The target is a polymerase nucleotidyl transferase domain-containing protein from Chitinophagaceae.

Target sequence: MTKEQIIQQLKAIKPVLAEKYGLTELALFGSYSRNEAKPESDLDLLLDFKHSSAAALFETYDLLQQTFATVSVQVVTRKAIKPLYFQAIKDELIYA

Starting minibinder: MSEEVRIYLRMIKLFNKIVKIFINAGDEDLIEKMREIVEEVAFGEIDFEEIIESFRELIEEVEDEEDREKLRKLLREFRELWRERERQ

Here is the predicted structure of the unmutated complex.
Amino acid sequence: MTKEQIIQQLKAIKPVLAEKYGLTELALFGSYSRNEAKPESDLDLLLDFKHSSAAALFETYDLLQQTFATVSVQVVTRKAIKPLYFQAIKDELIYA
Amino acid sequence: MSEEVRIYLRMIKLFNKIVKIFINAGDEDLIEKMREIVEEVAFGEIDFEEIIESFRELIEEVEDEEDREKLRKLLREFRELWRERERQ
């Protein structure tokens, strides 16, 4: 899967996730955003939500993993990521 | 990328893998308890030592022995990374 194909799929699914689960941000980072992905690479996604809800997070993860069935999806919330770590990835973020 | 950041990103990966196994275990009560832990990690202020202990307790409630062994190994790796990060 290419970075461009991933971004197209994220843009297509984001409105559904926003409407159903309150998703406000969906961004690609990691090896796929840097064009360094290998067959075993995880798909790294940054999420943010209008309201803090574990149920919304789990449902969002479930749909994302179903959408990207051939790769392991890894998620992190904007609120869980400490400023130092955000600075390390901010320049490679690609927002859907 | 600093070593501390690299360790943190690996911890995120392990956490995601642990949660995925709990979801696939299928027990609604177990999944609800796990959701409470995830809420604290994803949206709250975290004490990782408390999170590790909470997962340890939940692992013993998993019915399938193969899943329990897999989770124990992943949690051990998570704890080792957390301890290494504290030394950074």

Every structure here is a prediction, and every binding outcome is inferred from those predictions without any measurement.

## Positions 5 and 13

By the best estimate, does Val5→Tyr/Lys13→Gln strengthen, weaken or preserve binding to the target?

It greatly weakens predicted binding, and the candidate cannot be placed reliably on the target. In the parent (the best design so far), Val5 rests against the target's Leu84, Tyr85 and Ala88, and Lys13 forms a salt bridge with its Asp42. Extra bulk, lost charge or both could be responsible. The starting design remains the parent.

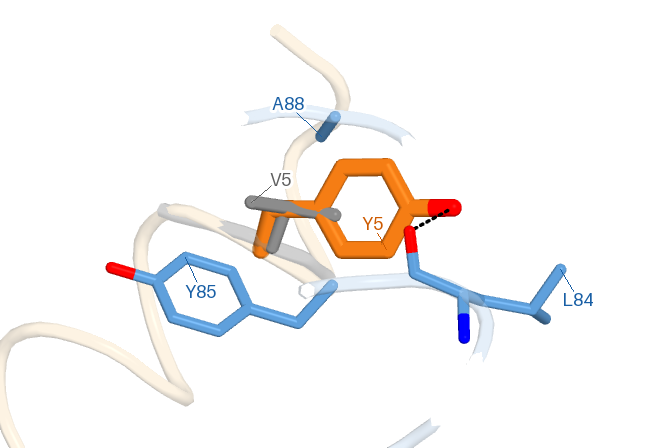
Val5→Tyr beside the target's Leu84, Tyr85 and Ala88, with the old side chain gray, the new one orange and target residues blue. Only one of the repeated predictions is pictured each time, with dashes for its possible hydrogen bonds; the description keeps to bonds found in a majority of the models.

## Position 19

Where does Val19→Ile belong: stronger binder, weaker binder or no change?

It is a weaker binder in the prediction and is dropped. Both side chains, on the binder's first helix, touch the target's Phe58, so the contacts leave the loss unexplained.

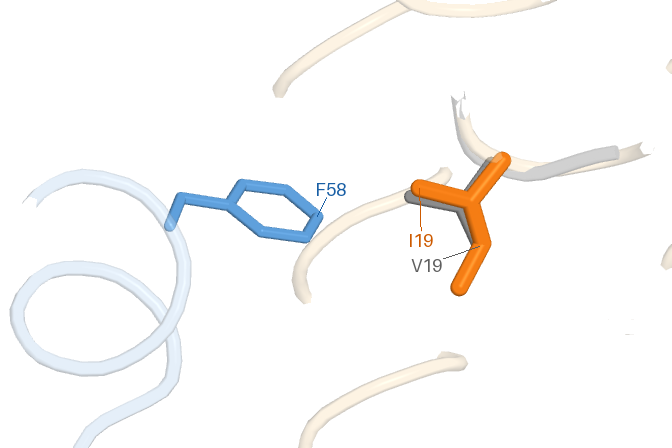
Val19→Ile next to the target's Phe58.

## Position 35

With Arg35→Ile, would the binder hold the target more firmly?

No, less firmly, as modelled, so Arg35 stays. Isoleucine keeps this second-helix position in contact with the target's Phe58. A long, flexible, charged side chain may suit the spot better than a branched hydrophobic one, though the contacts do not show why.

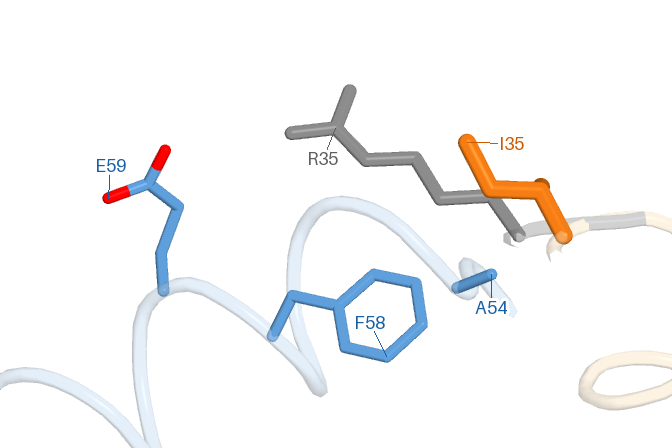
Arg35→Ile near the target's Ala54, Phe58 and Glu59.

## Position 23

What happens to binding if Ile23→Arg is introduced?

Predicted binding increases, and this candidate becomes the parent. Ile23, late in the first helix, only grazes the target's Tyr61. Arginine lies against the target's Phe58 and forms a salt bridge with Asp62, probably benefiting from both its hydrocarbon stem and its charged tip. The binder's Lys20 and Glu39 also gain hydrogen bonds, to the target's Tyr61 and Ala54 backbone respectively.

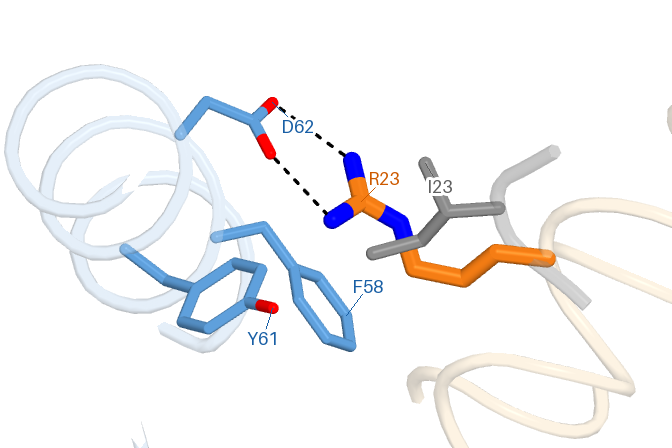
Ile23→Arg with the target's Phe58, Tyr61 and Asp62.

## Position 12

Does the Ile12→Lys candidate retain less affinity than the parent?

Yes, far less is predicted, and no dependable bound arrangement emerges. Ile12, midway along the first helix, sits against Gln74 and Val76 on a target strand. Lysine probably brings charge into a place that needs a nonpolar group, and the edit is discarded.

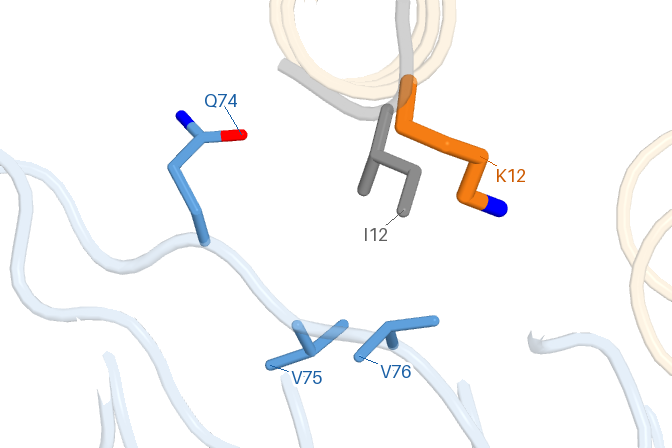
Ile12→Lys beside the target's Gln74, Val75 and Val76.

## Position 43

Is Phe43→Gln estimated to strengthen, weaken or preserve binding?

It strengthens binding, by this estimate, and is carried forward. Phe43, on the second helix, touches the target's Phe49, Ser52, Ser53 and Thr77, while glutamine keeps only Ser52. The binder's Glu39 gains contact with the target's Ser53 but loses its bond to Ala54. A polar side chain may suit this serine-bearing loop, but the contacts offer no clear explanation.

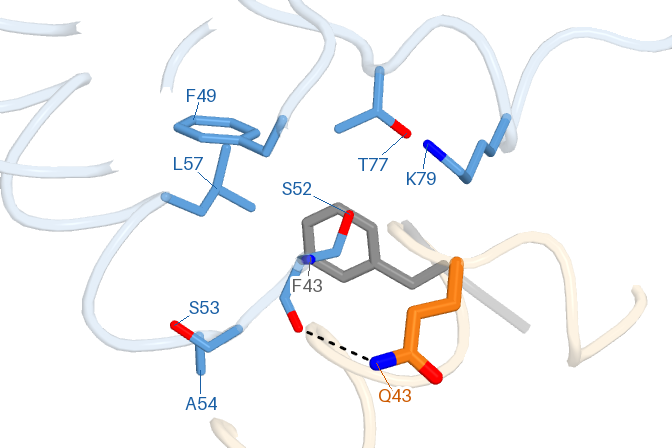
Phe43→Gln near the target's Phe49, Ser52, Ser53 and Thr77.

## Position 12 with Gln43 present

On this parent, does Ile12→Lys make a stronger binder, a weaker one or no change?

It makes a much weaker binder, as computed, and is not kept. Lysine touches the target's Val76 as isoleucine does, but presumably matches that hydrophobic side chain poorly. The binder's Tyr8 gains contact with the target's Ile81, while its Ala42 stops nestling against the target's Thr77.

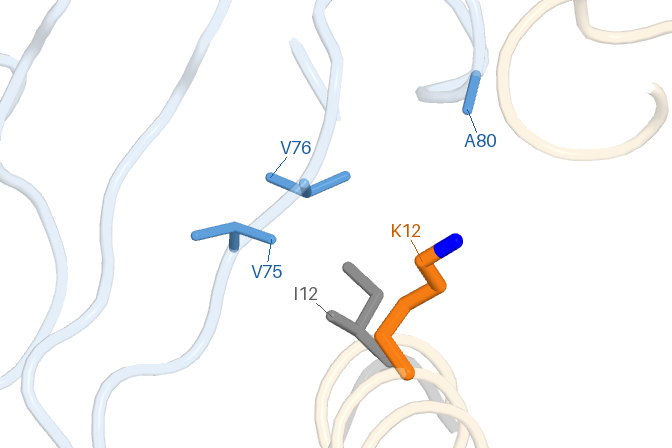
Ile12→Lys with the target's Val75, Val76 and Ala80.

## Position 41

Would Val41→Leu give the binder a firmer hold?

No, the modelled hold is less firm, so valine stays. Val41, on the second helix, just brushes the target's Thr77 and Ala80, and leucine brushes only Ala80. The neighbouring binder residue Ala42 loses its packing against Thr77, suggesting that the larger side chain disturbs the local fit.

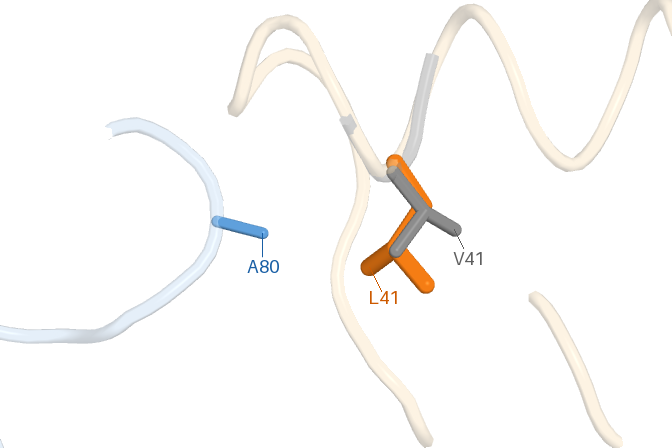
Val41→Leu beside the target's Ala80.

## Positions 20 and 41

What does introducing Lys20→Arg/Val41→Leu do to binding?

Predicted binding decreases sharply, and neither edit is kept. On the first helix, Arg20 preserves lysine's hydrogen bond to the target's Tyr61 but no longer lies against it. Leu41 now settles on the target's Ala80, and the binder's Asp47 gains a salt bridge with the target's Lys82. Since Val41→Leu alone costs less, arginine probably adds to the loss.

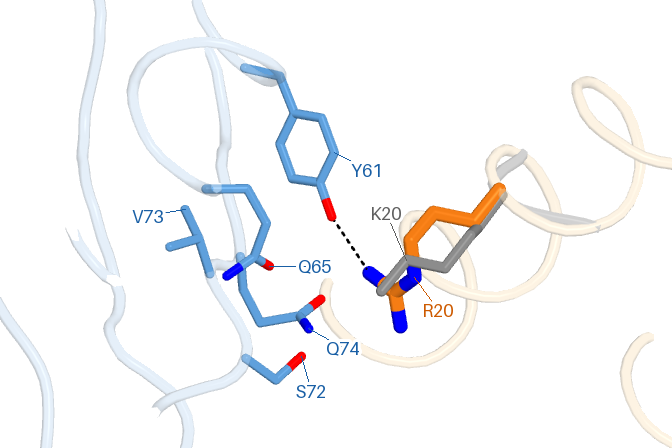
Lys20→Arg near the target's Tyr61, Ser72 and Val73.

## Position 16

Is the Asn16→Val candidate left with less affinity than the parent?

Yes, much less by prediction, so Asn16 stays. From the first helix, asparagine touches the target's Gln74 and hydrogen-bonds to the backbone of Val75. Valine touches Val75, but its side chain cannot make that bond, which probably anchors the helix to the strand. Other contacts shift too: the binder's Lys13 trades the target's Asp42 for Asp44, and its Met34 leaves the target's Phe58.

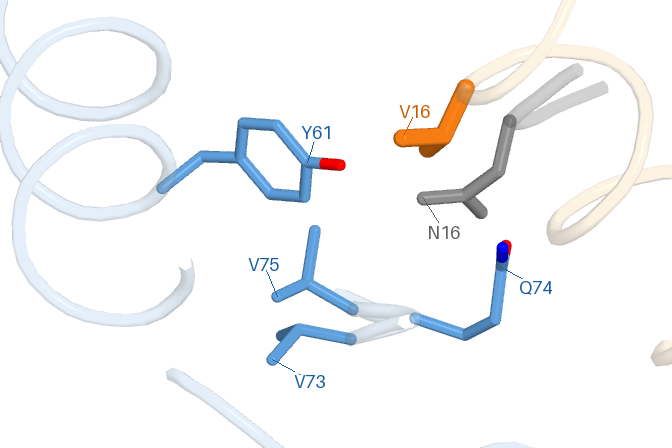
Asn16→Val with the target's Tyr61, Gln74 and Val75.

## Position 5

Should Val5→Phe be expected to strengthen, weaken or preserve binding?

It weakens binding, by this estimate, and is set aside. Phenylalanine keeps valine's contacts with the target's Tyr85 and Ala88 and adds Ile89. The wider contact brings no benefit, perhaps because a ring is too bulky here, which would also fit the earlier candidate containing Tyr5.

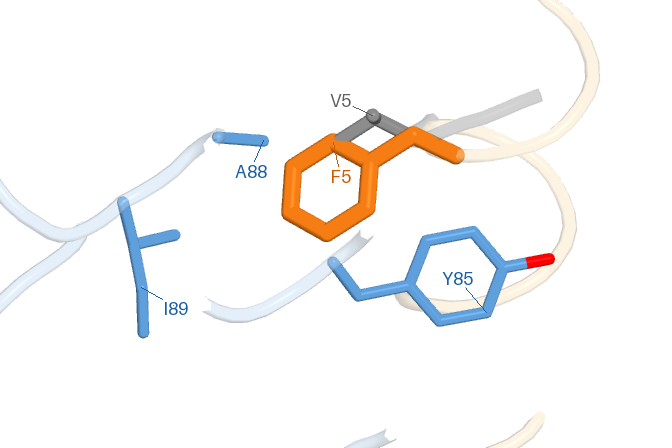
Val5→Phe against the target's Tyr85, Ala88 and Ile89.

## Glutamine at position 12

Which describes Ile12→Gln: stronger binder, weaker binder or no change?

It is computed to be a far weaker binder, and isoleucine stays. Glutamine still touches the target's Val76, but the binder's Asn16 loses contact with the target's Gln74. Because glutamine is uncharged, polarity or the loss of isoleucine's shape seems enough to do harm.

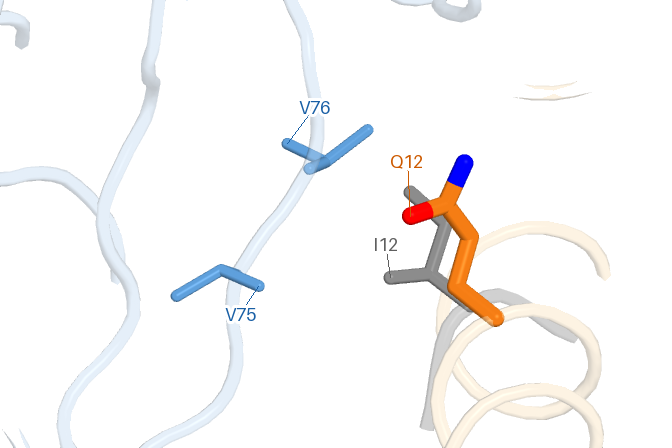
Ile12→Gln beside the target's Val75 and Val76.

## Positions 8 and 35

Given Tyr8→Phe/Arg35→Lys, would the binder grip more firmly?

Yes, more firmly in the model, and both edits pass into the new parent. Tyr8, on the first helix, touches the target's Tyr85 and hydrogen-bonds to its Ala80 backbone. Phenylalanine gives up that bond and nestles among Ile81, Tyr85 and Ile89. Lys35 keeps arginine's contact with the target's Phe58 but loses Ala54.

The binder's Val5 also reaches the target's Ile89, and its Leu9 and Ile12 reach the target's Phe29. Closer hydrophobic packing is a plausible cause, but neither edit is tested alone, so neither can take the credit.

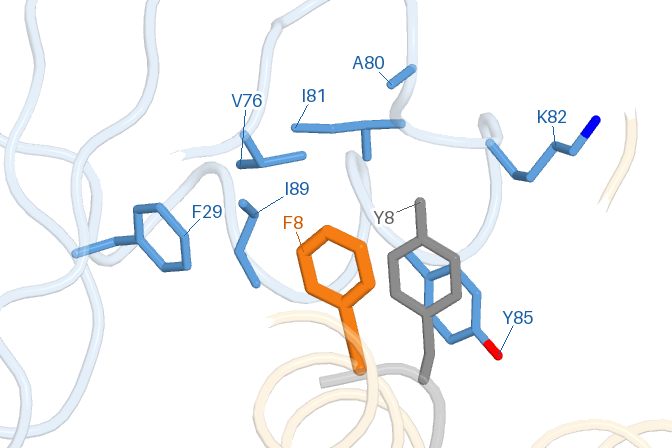
Tyr8→Phe among the target's Phe29, Ile81, Tyr85 and Ile89.

## Position 12 with Phe8 and Lys35 present

How does binding respond if Ile12→Lys is introduced now?

Predicted binding falls steeply, and the parent stands. Lysine keeps contact with the target's Val76 and forms a salt bridge with Asp44, but loses Phe29. The binder's Asn16 hydrogen-bonds to the target's Gln74 instead of the Val75 backbone, and its Lys20 loses a bond to the target's Ser72. The new charge pair apparently cannot replace isoleucine's nonpolar fit.

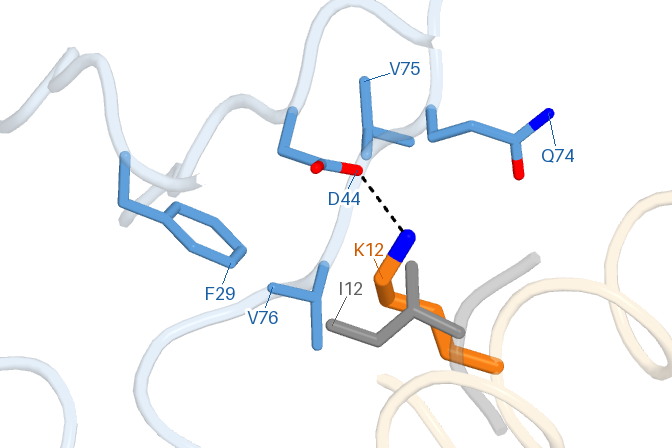
Ile12→Lys with the target's Phe29, Asp44 and Val76.

## Position 48

Does the Phe48→Leu candidate retain less affinity than the parent?

No, it is predicted to retain about the same, and the parent is kept. Neither side chain, on the third helix, makes lasting contact with the target, which may explain the tolerance. Some contacts slip elsewhere, including the binder's Ile12 with the target's Phe29, without a clear cost.

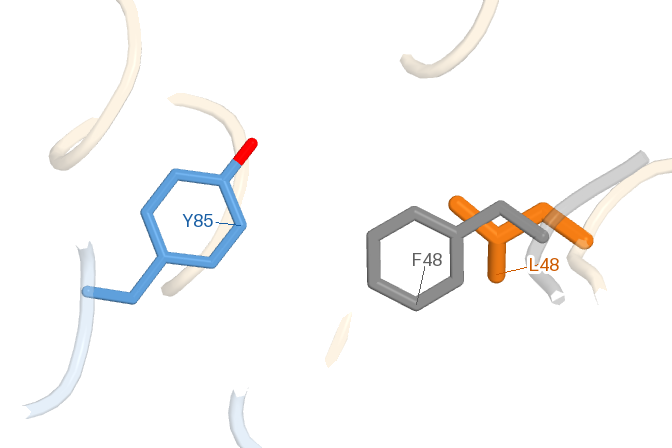
Phe48→Leu, shown with the target's Tyr85.

## Positions 4 and 43

By the best estimate, does Glu4→Pro/Gln43→Phe strengthen, weaken or preserve binding?

It roughly preserves predicted binding and is not adopted. Glu4, early in the first helix, lies against the target's Leu84 and Tyr85, whereas proline only skims Tyr85. Phe43 gives up glutamine's hydrogen bond to the target's Ser52 backbone but spreads over Phe49, Ser52, Ser53, Leu57 and Thr77. The binder's Leu9 and Ile12 lose the target's Phe29. The edits may offset each other, or glutamine's earlier advantage may depend on its surroundings.

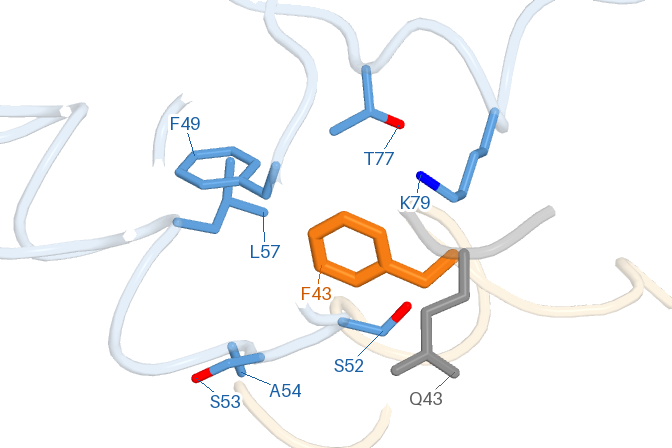
Gln43→Phe near the target's Phe49, Ser52, Leu57 and Thr77.

## The resulting design

Which design comes out best overall?

It is the one carrying Tyr8→Phe/Ile23→Arg/Arg35→Lys/Phe43→Gln. It is predicted to bind far better than the starting design, and its interface is modelled with confidence.

Final sequence: MSEEVRIFLRMIKLFNKIVKIFRNAGDEDLIEKMKEIVEEVAQGEIDFEEIIESFRELIEEVEDEEDREKLRKLLREFRELWRERERQ

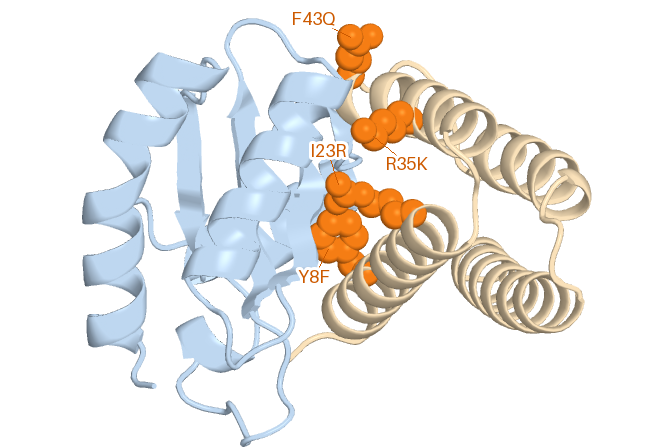
The whole final complex, with the target pale blue, the binder pale orange and side chains that differ from the start as orange spheres.

What does this target want from a binder?

The predictions favor a first helix that begins with a closely fitted hydrophobic face. It has a small Val5 against the target's Ala88 and Ile89, Phe8 among the target's Ile81, Tyr85 and Ile89, and Leu9 and Ile12 against the target's Phe29. Ile12 also meets the target's Val76, and is the preference with the most support.

Further along, they favor specific polar partners: the binder's Asn16 for the target's Val75 backbone, Lys20 for its Tyr61, and Arg23 for its Asp62. The binder's Lys13 pairs with the target's Asp42, though its value is never isolated.

The target's Phe58 is surrounded by the binder's Val19, Arg23, Met34, Lys35 and Val38, with a long, basic side chain favored at position 35. The binder's Ala42 sits against the target's Thr77, and its Gln43 bonds to the target's Ser52 backbone, although glutamine's advantage is less certain. Phe8 and Lys35 are supported only as a pair.

The predictions argue against lysine or glutamine at binder position 12, valine at 16, isoleucine at 35, extra bulk at 5, 19 or 41, and probably arginine at 20. An added contact or salt bridge is not enough when it comes at the expense of the existing fit.